# Mutating a minibinder against a bacterial ASCH domain-containing protein

The target is a bacterial ASCH domain-containing protein: MTACGWRALSIIQPWTWCIAHGFKTVENRNWKPGNPGLRFRGDVLLHAGQKFDRDDYDWIAETFPNIPLPLPHEFERGGIIGRARIVDVVREMDSPWFFGPIGLVMADASPLPFQPCKGALGFFNPGEAARPFASPIPAHLAQGRLL

The starting minibinder is: NEEDEDVEEVVDILVEFTKKNGGTLTLSDELVKKLEESKAEHYAREFLKFLRENDKKIKTVEEKLAVARENPAFYMIAYRIIKRLQRKLKKQ

Computed backbone of the complex, before any changes:
Amino acid sequence: MTACGWRALSIIQPWTWCIAHGFKTVENRNWKPGNPGLRFRGDVLLHAGQKFDRDDYDWIAETFPNIPLPLPHEFERGGIIGRARIVDVVREMDSPWFFGPIGLVMADASPLPFQPCKGALGFFNPGEAARPFASPIPAHLAQGRLL
Amino acid sequence: NEEDEDVEEVVDILVEFTKKNGGTLTLSDELVKKLEESKAEHYAREFLKFLRENDKKIKTVEEKLAVARENPAFYMIAYRIIKRLQRKLKKQ
């Protein structure tokens, strides 16, 4: 039994960092129709996988020179580094970060302290790794608070 | 992961054609057919789009990379594929 209702999503660095820090508002996936992840909406922990893609890093640095990217060796890997909220799933989006074929549209991204955690395919239950972070508040309850 | 497998499938096709043509990679009916038959679907289609828009005067892999870098928001997938292609060609 987990103590929280979090789901997590594994993303290859440096893309995870770009989402967690609010620069990238969409995660690209090639999931086929029928993948149950296409229906997920809500709070998600952003898990940085073990892999770091240097070609993608160079592309980001060239395309967005104003983003203060960490140095390649500074990227955290193998754990949770942030959170966001998935608000939509799209097949088209006018964003330089959308490459398709599917975009998971992210809102309210923020970094979190690094928490080691094994990754998995799709949305997964991070188990004990989510314990340091507060349980997600259902959207209808959160609207009653001063936003 | 599944996306890496799709990219690698496209790259393997391109290695074959680039080697046949002495380091050049140009649009041909055979290449189009190979990419259209690829199970990599989206990545193959995006690379074909890149080739169709830019191929007439650009022969080498390096020239193609330069074009992808001039329009990075439109050609990120092509950029990724070409970078991996360059590495595979160097290792051989």

Every structure and every effect on binding described here is a computational prediction, not a measurement.

1. The starting design is the first reference. R80V replaces an arginine in binder helix 5 that forms a salt bridge with target D56. The binder bearing R80V underperforms the reference in the prediction. Valine only grazes D56, and new contacts from binder Y79 and K83 do not make up the difference. A short, nonpolar side chain probably suits this acidic spot poorly.

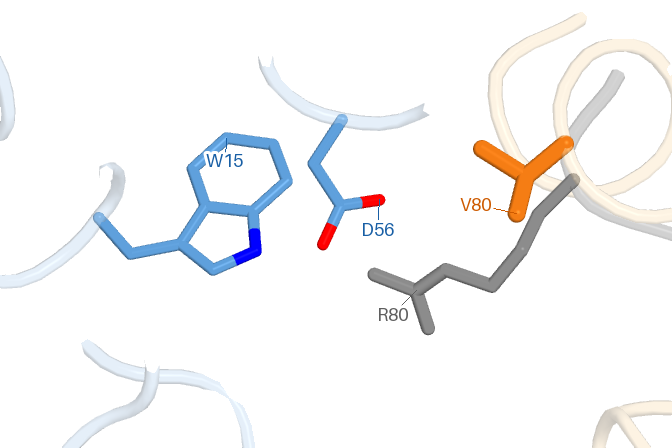
R80V beside target W15 and D56, with the old side chain gray, the new one orange and target residues blue. Dashes in these pictures mark polar contacts in a single prediction; the discussion ignores those that don't recur across predictions.

2. E3Q/R69Y changes a helix 1 glutamate that brushes target N28, R29 and N30, and a helix 4 arginine salt-bridged to target E62. According to the prediction, this variant binds worse than the reference. Binder Q3 hydrogen-bonds to the N28 backbone, while the tyrosine lies against E62 without a polar bond. The carboxylate may miss having a partner, but either mutation could be responsible.

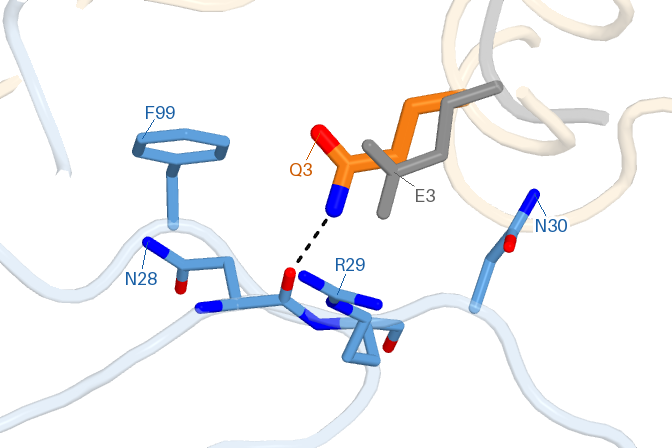
E3Q with target N28, R29, N30 and F99.

3. P72M alters a binder loop proline that rests on target W59 and T63 and hydrogen-bonds to W59 through its backbone. Predicted binding is greatly diminished. The variant has no reliable pose, so its contacts are unknown. Proline restricts backbone motion and may help shape the loop leading into helix 5.

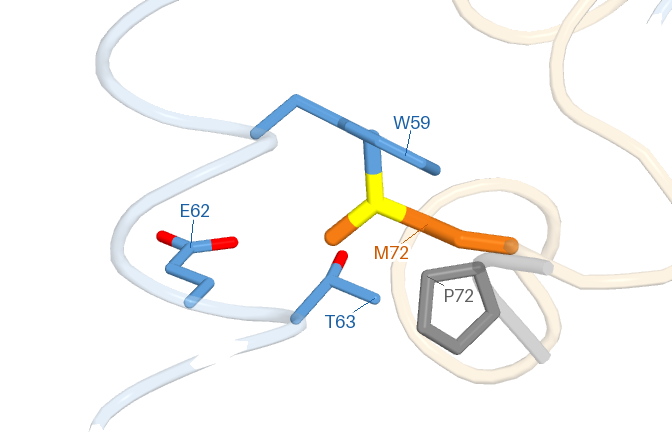
P72M with target W59, E62 and T63.

4. The E2D/M76Q variant shortens a helix 1 glutamate that skims target N30, and replaces a helix 5 methionine nestled against target W15, W59 and F99. It is predicted to be the stronger binder and becomes the reference. Binder Q76 still packs against W59 and F99 and adds a hydrogen bond to the target's F98 backbone. Binder D2 pairs backbones with target N28 and forms a salt bridge with target R29, while binder N1 picks up target W15, K24 and E27. Added polar bonds plausibly help, though neither mutation can be credited alone.

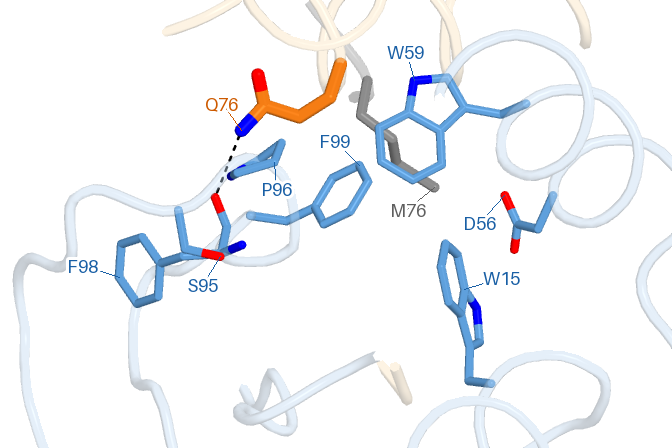
M76Q among target W15, W59, F98, F99 and their neighbours.

5. E3R/R80Q reverses the charge of a glutamate lightly touching target N28, N30 and G100, and removes the arginine that pairs with target D56 and leans on target F99. According to the prediction, this makes the binder worse at holding the target. Binder Q80 hydrogen-bonds to D56 and packs against target W59 and F99, while binder R3 takes over the salt bridge. An arginine supplied from helix 1 may be a poor substitute, although the two effects cannot be separated.

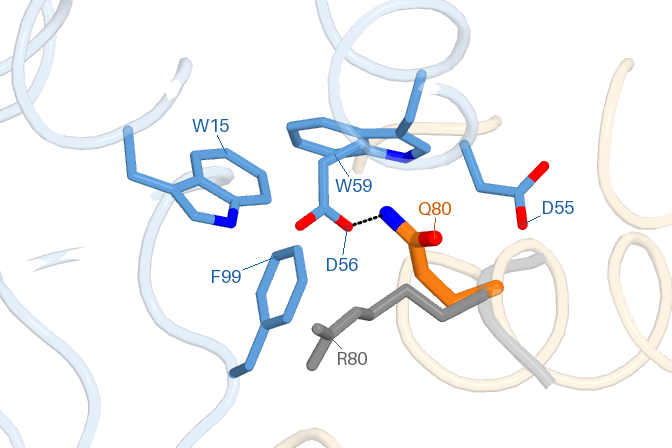
R80Q with target W15, D55, D56, W59 and F99.

6. R80K keeps a positive charge at the position contacting target D56 and F99. The binder bearing it is predicted to underperform the reference. Lysine forms salt bridges with target D53 and D56 but no longer rests on F99, and binder N1 leaves target W15, K24 and E27. Charge alone seems insufficient: arginine's flat guanidinium group may better serve a site that is both acidic and aromatic.

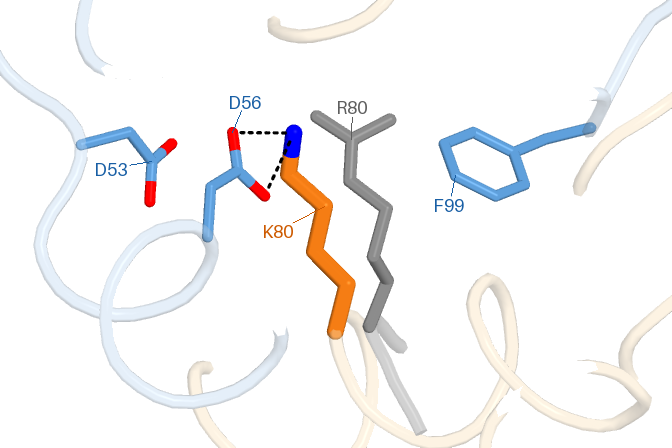
R80K with target D53, D56 and F99.

7. E3D/R80A shortens the glutamate near target N28, N30 and G100, and cuts back the arginine on target D56 and F99. According to the prediction, this variant binds far worse than the reference. No dependable pose emerges. Losing the arginine is a likely cause, given the other substitutions there, but E3D may contribute.

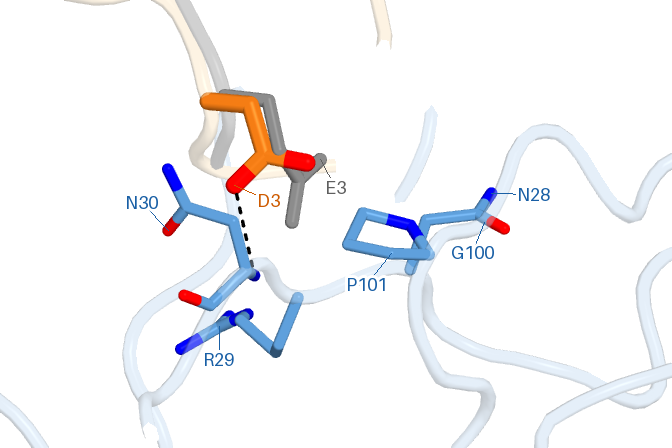
E3D with target N28, R29, N30, G100 and P101.

8. D4E/Y43L lengthens a helix 1 aspartate lying close to the like charges of target D53 and D56, and replaces a helix 3 tyrosine that grazes target F99 and G100. Modelled binding falls sharply. Binder E4 gains packing against target I12 and a salt bridge with target K51, while binder L43 makes no lasting target contact. The tyrosine may matter more than its light contact suggests, but this pair cannot establish that.

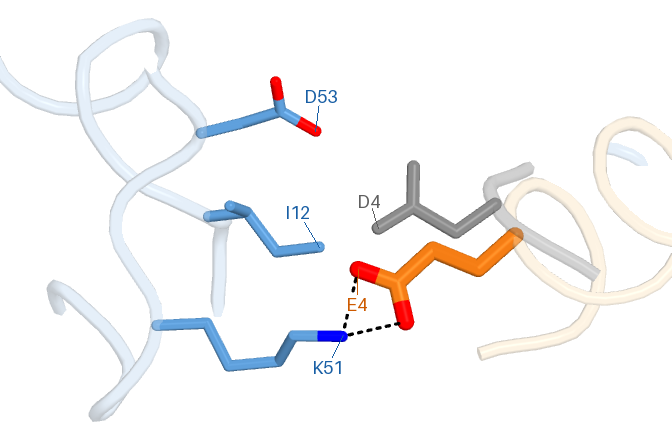
D4E with target I12, K51 and D53.

9. The D4N/P72M variant neutralizes that same aspartate near target D53 and D56, and replaces the loop proline contacting target W59 and T63. It is predicted to be a weaker binder than the reference. Binder N4 now hydrogen-bonds to both aspartates, but the methionine hardly reaches W59 or T63, and the backbone hydrogen bond is gone. Since P72M also hurt alone, it probably outweighs any relief of charge repulsion.

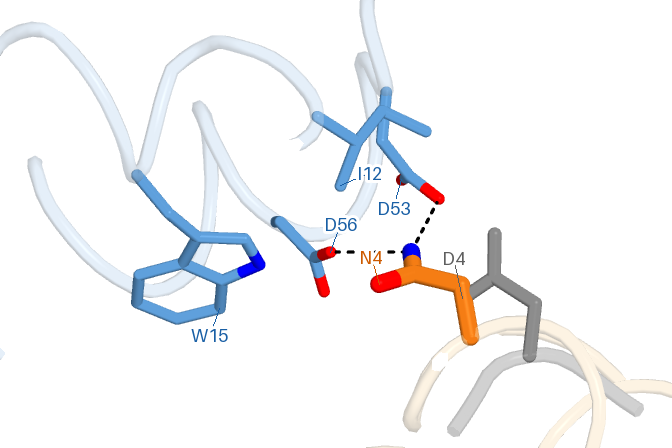
D4N with target I12, W15, D53 and D56.

10. Q76L replaces the glutamine that sits against target W59 and F99 and bonds to the target's F98 backbone. The prediction makes this binder far worse at holding the target than the reference. Leucine packs against target W15, W59 and F99, much as methionine did, and likewise lacks the hydrogen bond. This aromatic site appears to reward a side chain that can also satisfy the backbone.

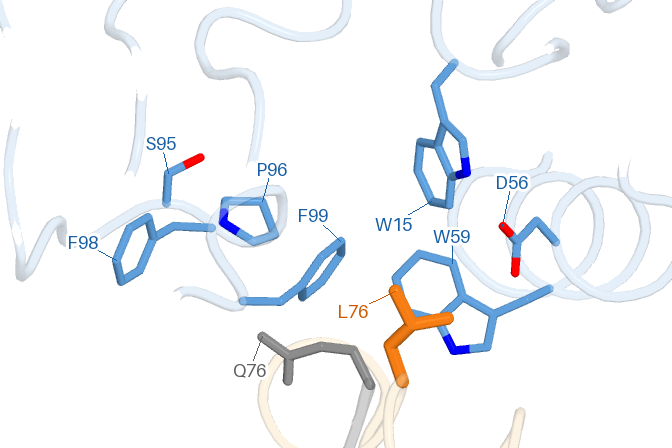
Q76L among target W15, W59, F98, F99 and their neighbours.

11. Y79H changes a helix 5 tyrosine that lies against target W59 and E62 and hydrogen-bonds to the latter. In the prediction, the binder bearing Y79H falls far short of the reference. Histidine retains the W59 contact and the hydrogen bond but loses the packing against E62. Its smaller ring may cover this surface less well.

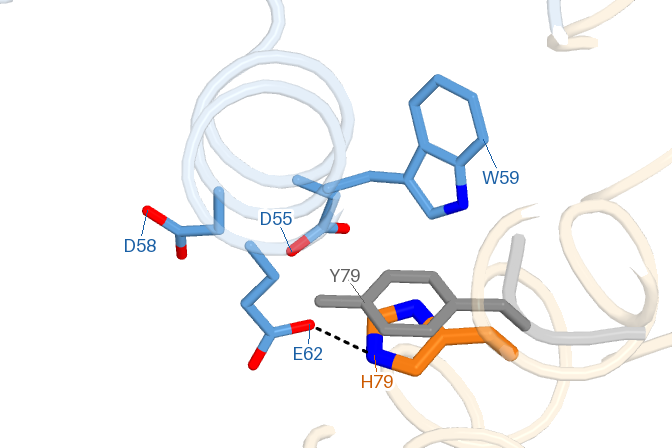
Y79H with target D55, D58, W59 and E62.

12. R87A removes a helix 5 arginine that forms a salt bridge with target D55. This variant is predicted to bind far worse than the reference, and it cannot be placed on the target with confidence. Alanine cannot form that charge pair, which may secure this end of the helix.

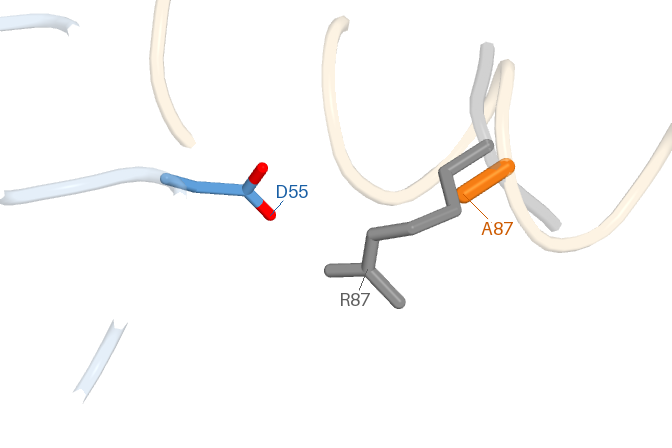
R87A with target D55.

13. N1I/A73L replaces the binder's first residue, which contacts target W15, K24, E27 and N28, and enlarges a loop alanine just touching target W59, T63 and P96. Predicted binding is greatly diminished relative to the reference, with no trustworthy pose to inspect. Isoleucine lacks asparagine's hydrogen-bonding side chain, and leucine may crowd the loop. Either could account for the drop.

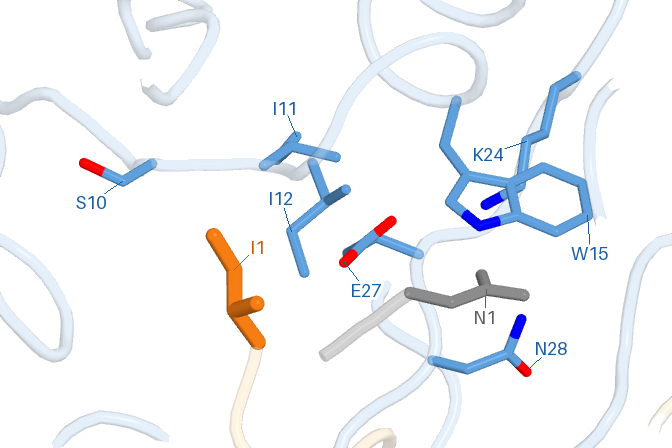
N1I, with the variant laid onto the earlier design's pose, near target residues including W15, K24, E27 and N28.

14. The D2S variant replaces the aspartate that pairs with the target's N28 backbone and R29 side chain. It is computed to be a weaker binder than the reference. Serine's backbone bonds to target N30 instead, as does that of binder N1, which leaves target W15, K24 and E27. Losing the carboxylate may favor a less useful arrangement of the binder's tip.

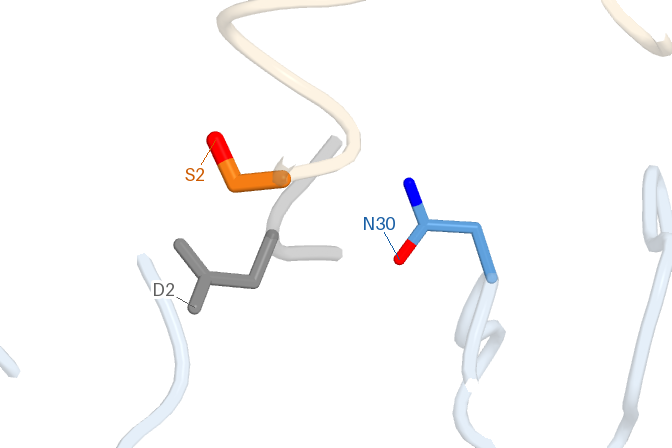
D2S beside target N30, with the old binder laid onto the new pose.

15. R69Q replaces the helix 4 arginine salt-bridged to target E62. According to the prediction, it makes the binder better at holding the target, and it joins E2D/M76Q in the reference. Glutamine hydrogen-bonds to E62, so a neutral polar partner appears sufficient. Binder D2 also settles against target N30, while binder N1 gives up target W15, K24 and E27. Those N1 contacts therefore look dispensable, and their loss alone is unlikely to explain earlier setbacks.

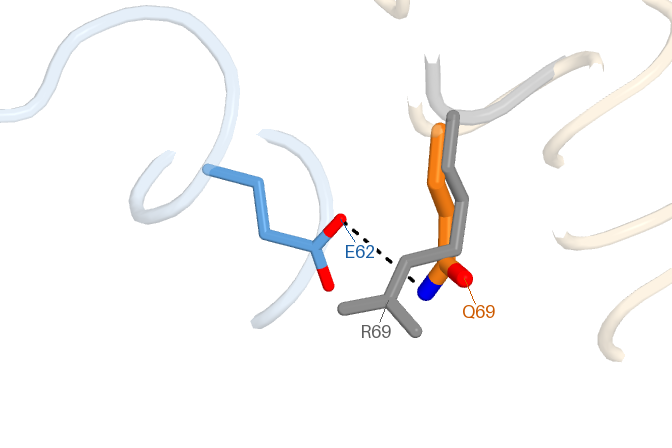
R69Q with target E62.

16. H42F changes a helix 3 histidine that rests on target G100 and P101 and hydrogen-bonds to the target's F99 backbone. The binder bearing it is predicted to underperform the new reference by a wide margin. Phenylalanine keeps the packing but loses the bond, the pose shifts, and binder D2 leaves target N30. The histidine's polar ring probably helps align the binder on this loop.

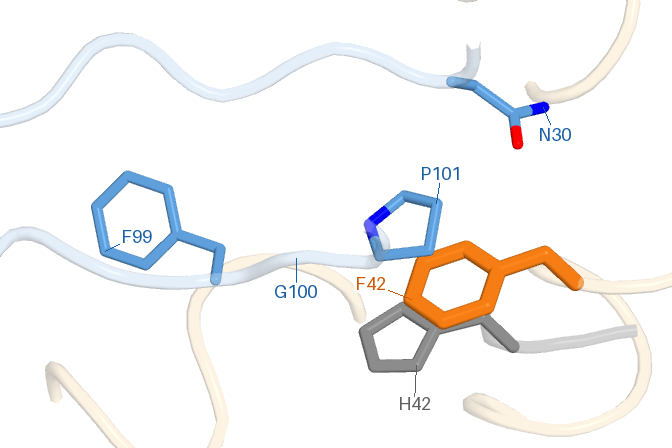
H42F with target N30, F99, G100 and P101.

17. A73P replaces the loop alanine resting on target P96. According to the prediction, this variant binds far worse than the reference. Proline still touches P96, so the local contacts do not explain the loss. Consecutive prolines might strain the binder's loop, and farther away binder D2 again loses target N30.

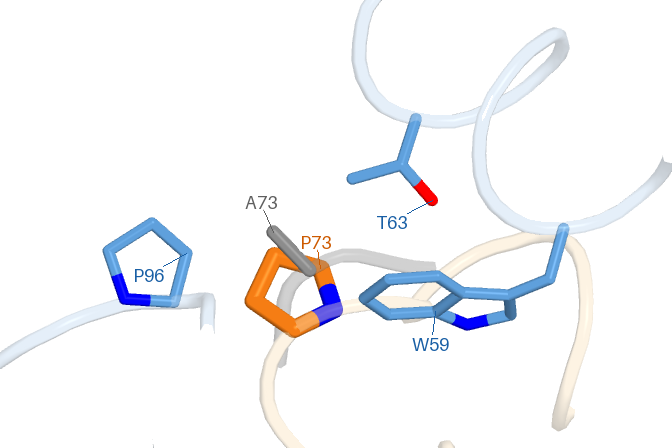
A73P with target W59, T63 and P96.

18. H42F/A73P changes both the histidine on target F99, G100 and P101 and the alanine on target P96. Predicted binding is far below that of the reference. Both new residues keep their packing, but the hydrogen bond to F99 is missing, as are binder D2's contacts with target N30. Each mutation is harmful alone, and neither appears to rescue the other.

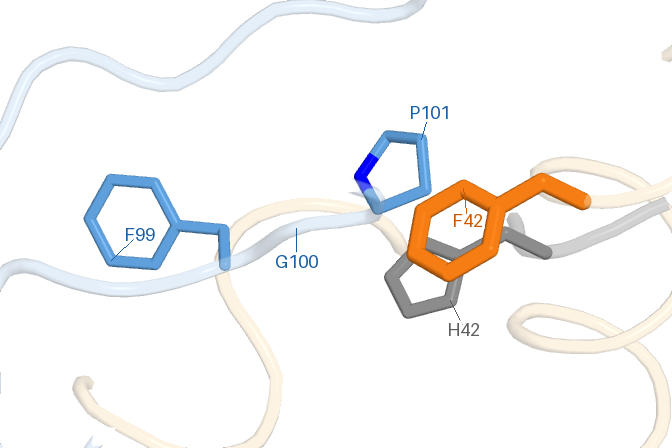
H42F with target F99, G100 and P101.

The best design overall carries E2D/R69Q/M76Q. It has a confidently modelled interface and is predicted to bind far better than the start: NDEDEDVEEVVDILVEFTKKNGGTLTLSDELVKKLEESKAEHYAREFLKFLRENDKKIKTVEEKLAVAQENPAFYQIAYRIIKRLQRKLKKQ

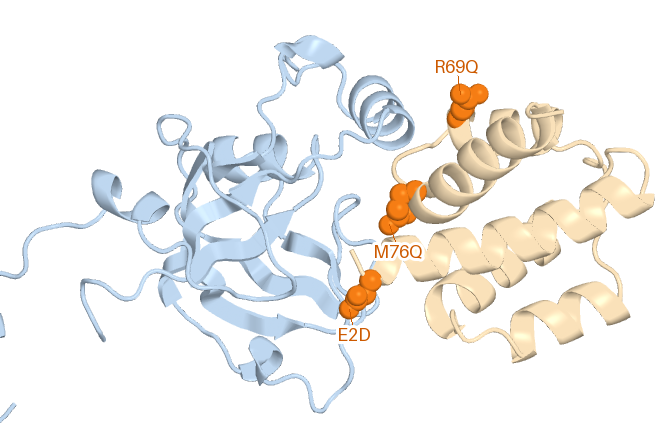
The final complex, with the target pale blue, the binder pale orange and side chains that differ from the start shown as orange spheres.

The predictions favor a binder whose helix 5 presents positive charges, at R80, K83, R84 and R87, to the target's acidic D53, D55, D56 and D58. Position 80 prefers arginine even over lysine. Against target W59 and F99, the favored side chains combine packing with hydrogen bonding: glutamine at binder position 76 reaches the target's F98 backbone, and tyrosine at 79 reaches target E62. Histidine at binder position 42 does similar double duty on the target's F99 to P101 loop.

Around that core, the predictions favor glutamine at binder position 69, aspartate at 2, and proline followed by alanine at 72 and 73. They argue against trimming the arginines at 80 and 87, altering that short loop, shrinking the ring at 79, or trading the hydrogen bonds at 42 and 76 for purely hydrophobic contact.